The target is YtxJ, a redox-active protein of the bacillithiol system from Bacteroidota. The site on it is a patch of loops and helical segments that mixes polar and charged side chains with a few hydrophobic ones. The binder is a 113-residue nanobody. Nothing here has been measured: every structure and every outcome is a prediction.

Target sequence: MNTTPLEKQDQLEEIKSAQGYSVIFKHNTTCPISKNRRANFEKNVELLPQGTAIYFLDLLSYREISDAIATSFDVKHESPQLLLIKDGACTFHQSLYDISAEDTAGAIRSN

Starting nanobody: QVQLQESGGGLVQAGGSLRLSCAASGNIDIGGYRGWYRQAPGKEREFVAAIARRDITDYADSVKGRFTISRDNAKNTVYLQMNSLKPEDTAVYYCASDDQRYWGQGTQVTVSS

A model of the two together, with the target as the first chain:
């Protein structure tokens, strides 16, 4: 399962137009909750269906992209936050200690 | 416009206690993220403590068990109770909101041995 840093606006446009599911994981690199949830998610990424695109966004370095995500998908910003995107829309999101690769995989399978 | 104002800093002997306050005003998410950071002379600003939605708290290892973050949403104010202070806690303490989008001006804490 390959992961990609989300660092450019044109990557967000690729996510919005992608055929399959994309996961956006926003995290604050200075906060232990964000570090914990990212590490936990990375250990469990193989629970996600093959072909799922996975993006990590450093909130502090790419704030403008984080703002664009909140407005584009109409989901209030939280930190850390996971968003599941399909066909230009957010179909599932979690924040803080609720973030779970298992729940995300379940959200993909139930759609 | 968000404004953050710290208070409660000062000079204290090692082993002592201080309570910092951070009052927020403007268009701020009252139940959202608030953090405390500190910067000692010649060092990088470092994370101290945070309080997130549903009052979930988080602490740097160096302060766990000594510092407690809390908030009073009615006053739009976040507190940092600092107990068992050590000289290495000496720093300017900054309040932050919205994942460090907004910062206060800082309050000096000096712990003498």

Residues are numbered sequentially along each chain, not by an antibody scheme. Each mutant is built from, and compared with, the best design so far, which we call the working design.

## D98E in CDR3

What does D98E do to the nanobody's recognition of its target? Predicted recognition suffers. The binder's Asp98 hydrogen-bonds through its backbone to target Arg63, and glutamate keeps both that bond and the negative charge. The contacts don't explain why the longer side chain does worse. Asp98 stays.

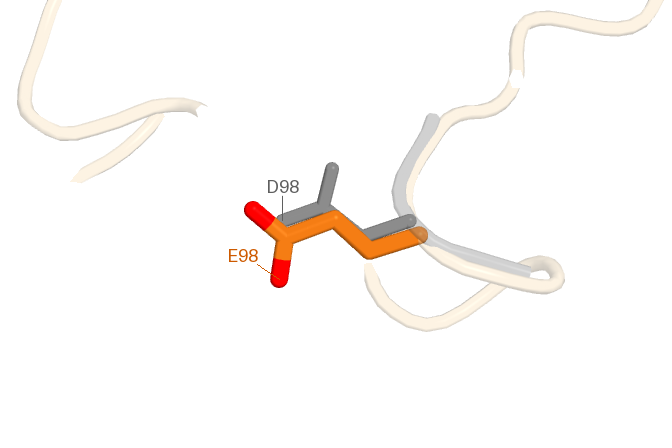
D98E, with the old side chain in gray and the new one in orange; target residues, blue in close-ups, are too distant to appear here. Only one of the repeated predictions is pictured each time, with dashes for its possible hydrogen bonds; some don't hold up in repeat predictions, and the text doesn't count them.

## G31D with A58 in place of Asp58

If we introduce G31D and D58A, should we expect a better binder? Yes, an improvement is expected. Binder position 31, in CDR1, has no lasting contact with the target before or after. In CDR2, Ala58 still rests against target Pro32 and Ile33 but gives up aspartate's hydrogen bond to the Ile33 backbone. Neither observation explains the gain, and neither mutation can claim it alone. Both enter the working design.

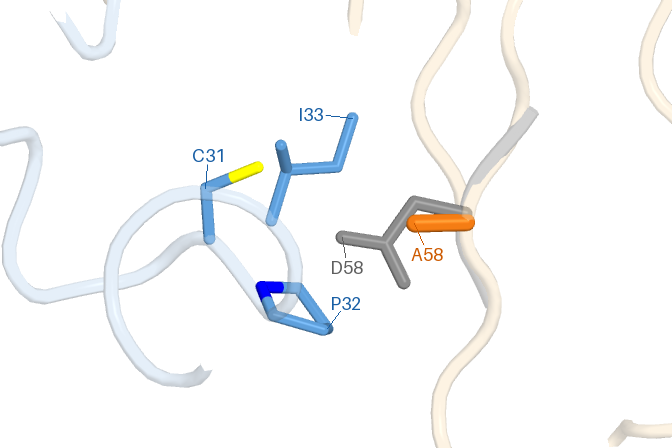
D58A beside target Cys31, Pro32 and Ile33.

## D98N in CDR3

Would D98N be worth keeping? No, predicted binding falls sharply. The binder's Asn98 lies against target His77 and loses the backbone bond to Arg63. Other hydrogen bonds go too: binder Tyr37 to target Thr30, and binder Asp99 to target Asn28 and His77. Asp99 also ends up near the target's like-charged Asp67. Swapping an acid for its amide seems to unsettle the surrounding polar network.

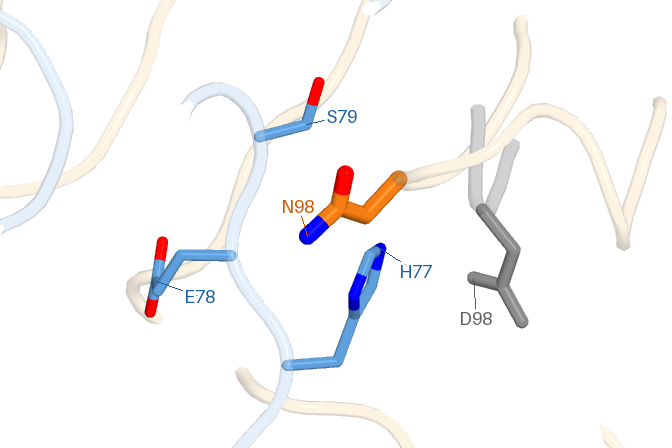
D98N with target His77, Glu78 and Ser79.

## Y33W in CDR1

Does Y33W make a better, worse or equivalent binder? A better one, by prediction. Tyrosine and tryptophan both only graze target Asn28 and Cys31, so no new contact accounts for the result. The larger ring may fill space better or steady the nanobody's own loops. Trp33 joins the working design.

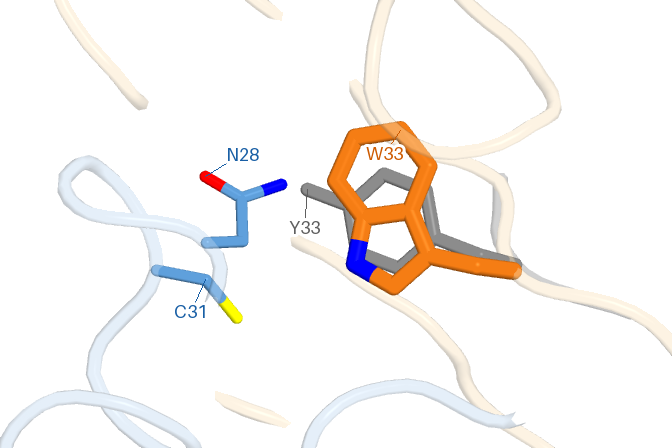
Y33W near target Asn28 and Cys31.

## D29L, R53M and D99G

How do D29L, R53M and D99G together affect recognition? It is predicted to suffer badly, and the mutant cannot be placed reliably on the target. In the working design, binder Asp29 and Arg53 form salt bridges with target Lys76 and Glu78, respectively, while binder Asp99 hydrogen-bonds to target Asn28, His77 and Ser79. None of the replacements can make those side-chain interactions, though we can't tell which loss matters most.

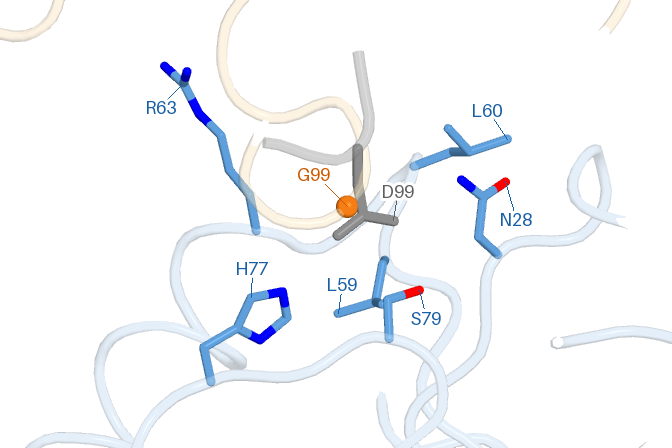
D99G among target Asn28, Leu59, Leu60, Arg63, His77 and Ser79.

## Y59K with R101F

Should we expect Y59K and R101F to improve the binder? No, expect a steep decline. Binder position 59 only brushes target Pro32 with either side chain. Binder Arg101 lies along target Arg63, despite their shared charge, and forms a salt bridge with Asp67. Phenylalanine keeps the packing but cannot pair with the acid. That is a plausible cause, although Y59K may contribute.

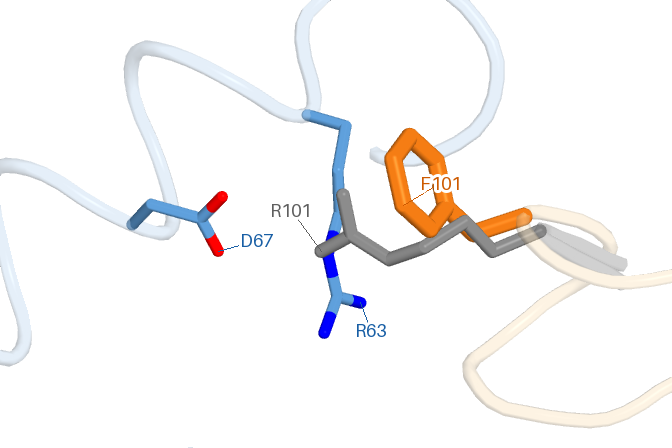
R101F with target Arg63 and Asp67.

## A58D with Q100D

Are A58D and Q100D worth adopting? No, modelled binding is much weaker. The binder's Asp58 regains its hydrogen bond to the backbone of target Ile33. Its Asp100 still touches target Leu60 but lacks glutamine's hydrogen bonds to Asn28 and Thr30. Aspartate is shorter and has no amide to donate a hydrogen bond, which may make it a poor fit here.

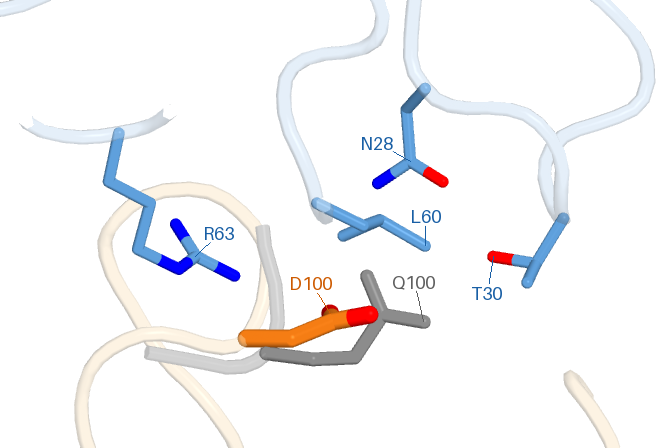
Q100D with target Asn28, Thr30, Leu60 and Arg63.

## A58D alone

Is the binder better, worse or equivalent with only A58D? It is predicted to be about equivalent. The bond to the target's Ile33 backbone returns and binder Trp33 settles against target Cys31, but the salt bridges to target Lys76 and Glu78 disappear. These changes may cancel out, and the working design keeps Ala58. The result also points to Q100D as the source of the previous mutant's decline.

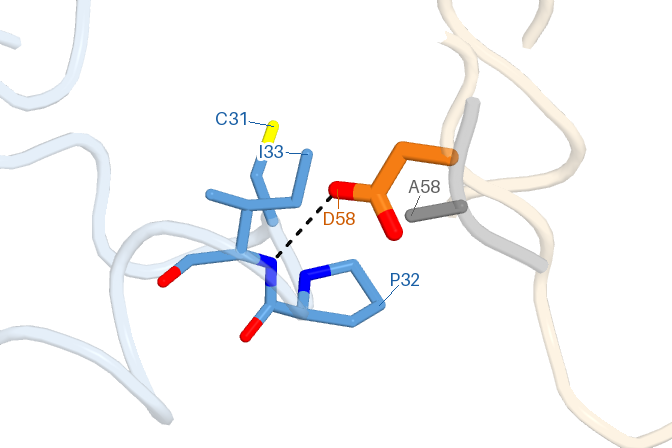
A58D beside target Cys31, Pro32 and Ile33.

## A52G with R101L

What happens to recognition with A52G and R101L? It drops steeply in the prediction, and no dependable bound arrangement emerges. Glycine removes the methyl group of binder Ala52, which sits against target Leu96, and leucine cannot reproduce Arg101's salt bridge to target Asp67. Both mutants lacking Arg101 fare badly, which suggests it matters, but each carries a second mutation.

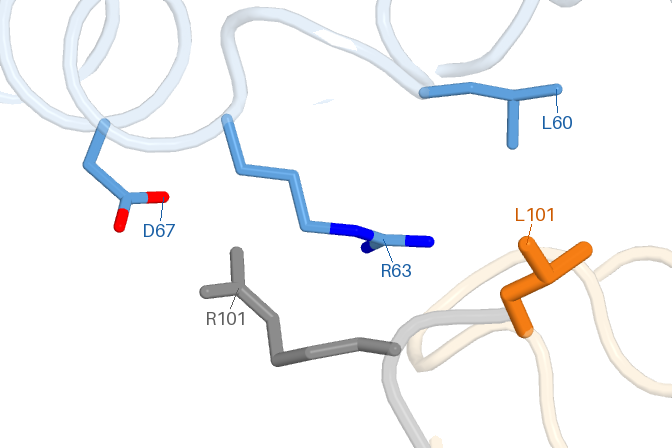
R101L with target Leu60, Arg63 and Asp67.

## R53I with I56F

If we make R53I and I56F, should the binder improve? No, a large decline is expected. Binder Ile53 makes packing contacts with target Glu78 and Leu96. Arginine's awkward closeness to target Lys76 is gone, but so is its salt bridge to Glu78. Binder Phe56 meets target Leu96 and Tyr97, as isoleucine does. The lost charge pair, the bulkier ring or both could be responsible.

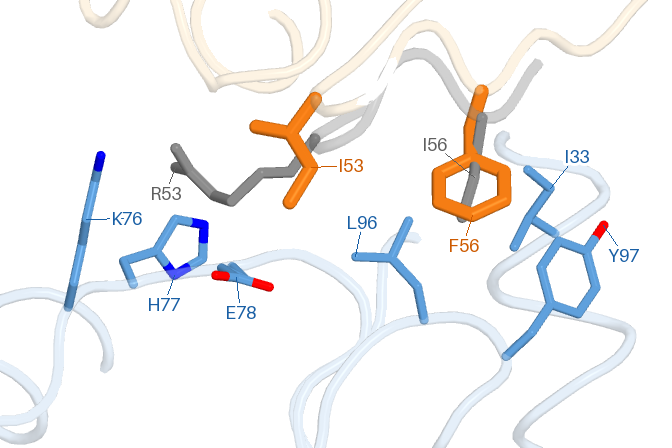
R53I and I56F with target Ile33, Lys76, His77, Glu78, Leu96 and Tyr97.

## I56L with D99R

Would I56L and D99R earn a place in the design? No, computed binding is far poorer, and the mutant's position on the target is uncertain. I56L is a conservative change beside target Leu96 and Tyr97. D99R is more drastic, putting a long, positive side chain where a short acid bonds to target Asn28, His77 and Ser79. It is the likelier cause, though this pair cannot establish that.

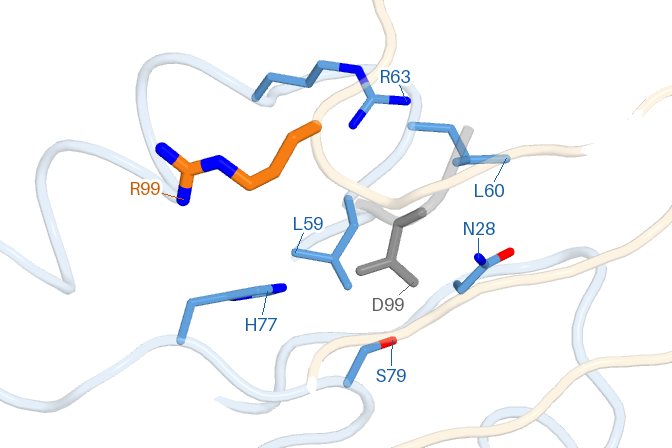
D99R, overlaid on the working design's pose, with target Asn28, Leu59, Leu60, Arg63, His77 and Ser79.

## A50R with D98G

Do A50R and D98G leave the binder better, worse or equivalent? Much worse, by prediction, with no trustworthy complex to inspect. Binder Ala50 sits just within reach of target Cys31, where arginine may be too large. Glycine at binder position 98 could loosen the backbone that bonds to target Arg63. Either might disrupt the fit.

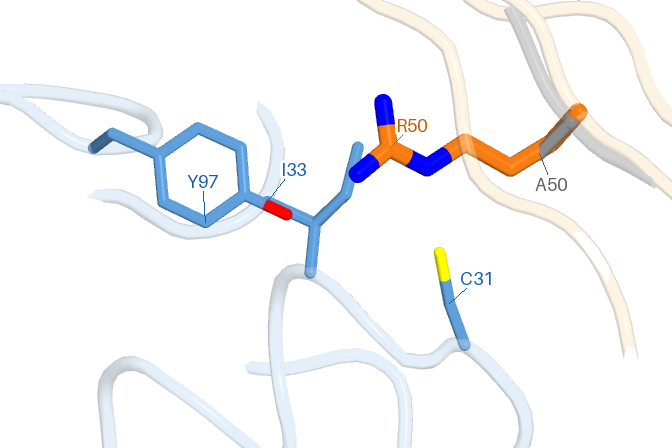
A50R, overlaid on the working design's pose, with target Cys31, Ile33 and Tyr97.

## A52H in CDR2

How does A52H change recognition? Predicted recognition is much poorer. Binder His52 keeps the contact with target Leu96 and adds a hydrogen bond to Glu78, while binder Trp33 gains contacts with target Ile33, Leu96 and the Ser79 backbone. However, binder Phe47 leaves target Cys31, and salt bridges break between binder Asp29 and target Lys76, and between binder Arg54 and the target's own Asp98. In this setting, histidine seems to shift the interface at a cost its new contacts don't repay.

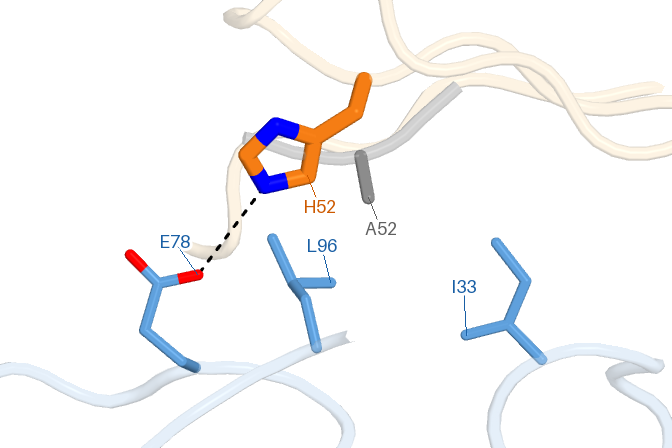
A52H with target Ile33, Glu78 and Leu96.

## A52H, R54G and A58D

Should we expect a gain from combining A52H, R54G and A58D? Yes, the binder is predicted to improve. Its His52 still leans on target Leu96 but now bonds to the Ser79 backbone, where the single mutant bonds to Glu78. Gly54 gives up the salt bridge to target Asp98, binder Asp58 bonds to the target's Ile33 backbone, and binder Trp33 meets target Cys31.

Alone, A52H is harmful and A58D roughly neutral, so context appears to matter. Perhaps glycine lets CDR2 bend and seat the histidine differently, but R54G is not tested by itself. All three mutations enter the working design.

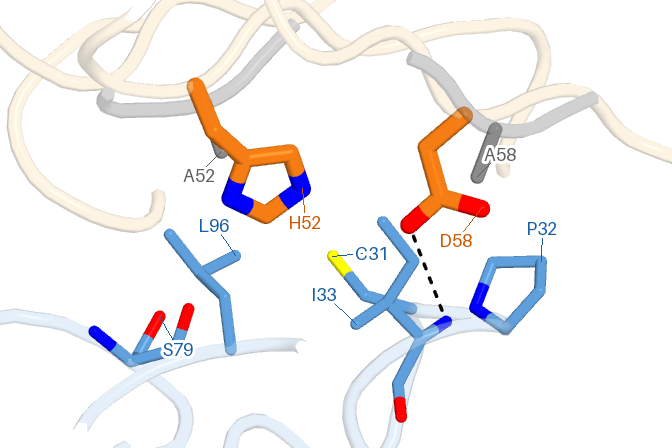
A58D and A52H with target Cys31, Pro32, Ile33, Ser79 and Leu96.

## D99Q in CDR3

Is D99Q worth keeping? No, predicted binding declines. Binder Gln99 retains the hydrogen bond to target Asn28, the contact with Leu59 and the backbone bond to Arg63. It no longer hydrogen-bonds to His77 or Ser79, though it touches the latter, and binder His52 loses its own bond to Ser79. This polar pocket appears to suit a short, charged acceptor better than a longer, neutral amide.

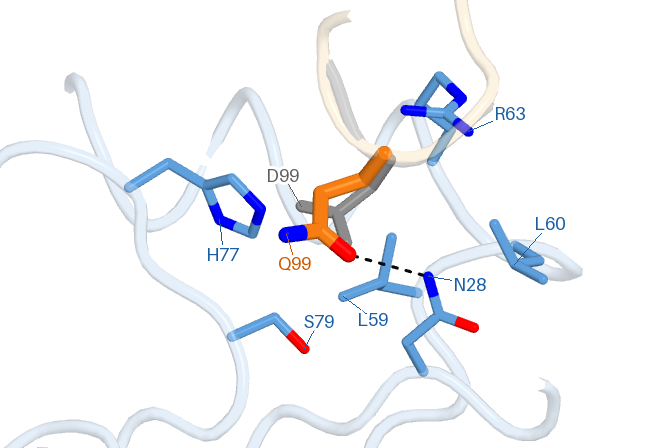
D99Q among target Asn28, Leu59, Leu60, Arg63, His77 and Ser79.

## D99R alone

With D99R by itself, is the binder better, worse or equivalent? It is predicted to be far worse and finds no convincing position on the target. Arginine cannot accept hydrogen bonds as Asp99 does, and it would probably crowd the pocket while bringing positive charge near target Arg63. In this working design, D99R does heavy damage without I56L.

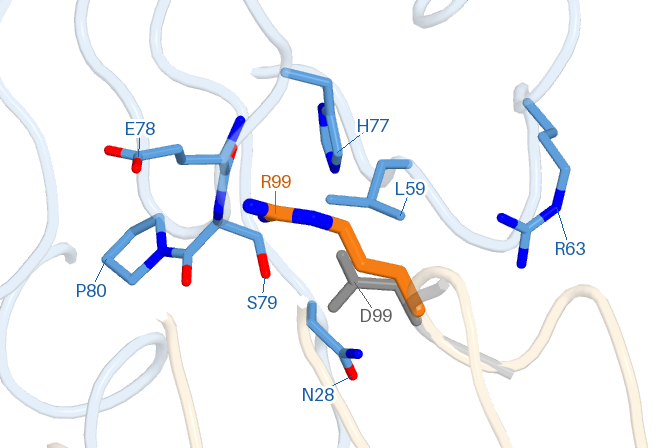
D99R, overlaid on the working design's pose, with target Asn28, Leu59, Arg63, His77, Glu78, Ser79 and Pro80.

## D55G with D98E

What effect do D55G and D98E have on recognition? Modelled recognition suffers greatly. Binder position 55 has no stable target contact either way. Binder Glu98 trades the backbone bond to target Arg63 for one to Asn28 and reaches His77 and Ser79, all partners of binder Asp99. The binder's Trp33 shifts from target Cys31 to Ser79 and Leu96, its His52 gains a bond to Glu78, and its Tyr37 lets go of Thr30. Glutamate may be pulling the interface out of register, consistent with the earlier D98E result, though D55G could share the blame.

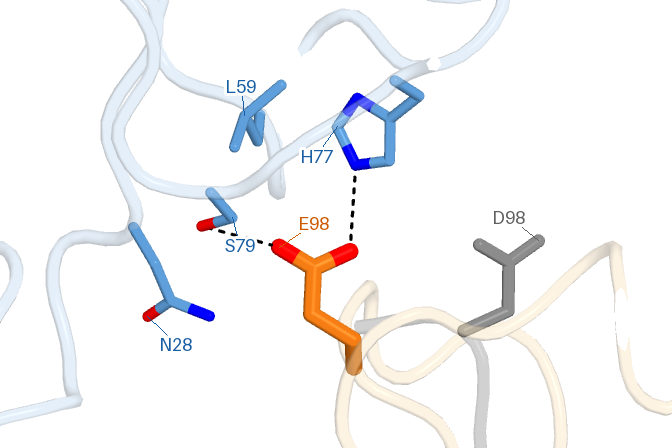
D98E with target Asn28, Leu59, His77 and Ser79.

## The resulting design and what YtxJ favors

The best design overall is the mutant that adds A52H, R54G and A58D. It differs from the start by G31D, Y33W, A52H and R54G, since position 58 has returned to aspartate. It is predicted to bind far better than the starting nanobody, and its interface is modelled with confidence.

Final sequence: QVQLQESGGGLVQAGGSLRLSCAASGNIDIDGWRGWYRQAPGKEREFVAAIHRGDITDYADSVKGRFTISRDNAKNTVYLQMNSLKPEDTAVYYCASDDQRYWGQGTQVTVSS

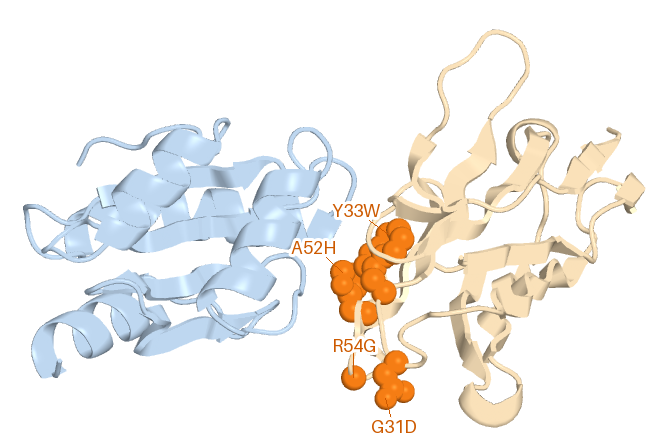
The final complex, with the target in pale blue, the binder in pale orange and the side chains that differ from the start as orange spheres.

Above all, the predictions favor keeping the binder's polar CDR3. Position 99 wants a short acid to bond with target Asn28, His77 and Ser79, and position 100 a glutamine to reach Asn28 and Thr30. Binder Asp98 does better than glutamate or asparagine, even though it bonds to the target through its backbone. Arg101, paired with target Asp67, also looks worth preserving, as does Arg53 in CDR2, paired with target Glu78, although the evidence for both comes from combined mutations.

Around that core, the favored design sets binder Trp33 and Phe47 against target Cys31, Tyr37 against Thr30, and Ile56 against Tyr97. Binder position 58 accepts alanine or aspartate beside target Pro32 and Ile33. His52, which meets target Leu96 and the Ser79 backbone, is favored only in the company of Gly54 and Asp58, so carry the three together.

The predictions argue against lengthening or neutralizing the CDR3 aspartates, reversing the charge at position 99, or putting aspartate at 100. More tentatively, they discourage replacing Arg53 or Arg101 with hydrophobic residues. Be wary, too, of new contacts that come at the expense of established ones.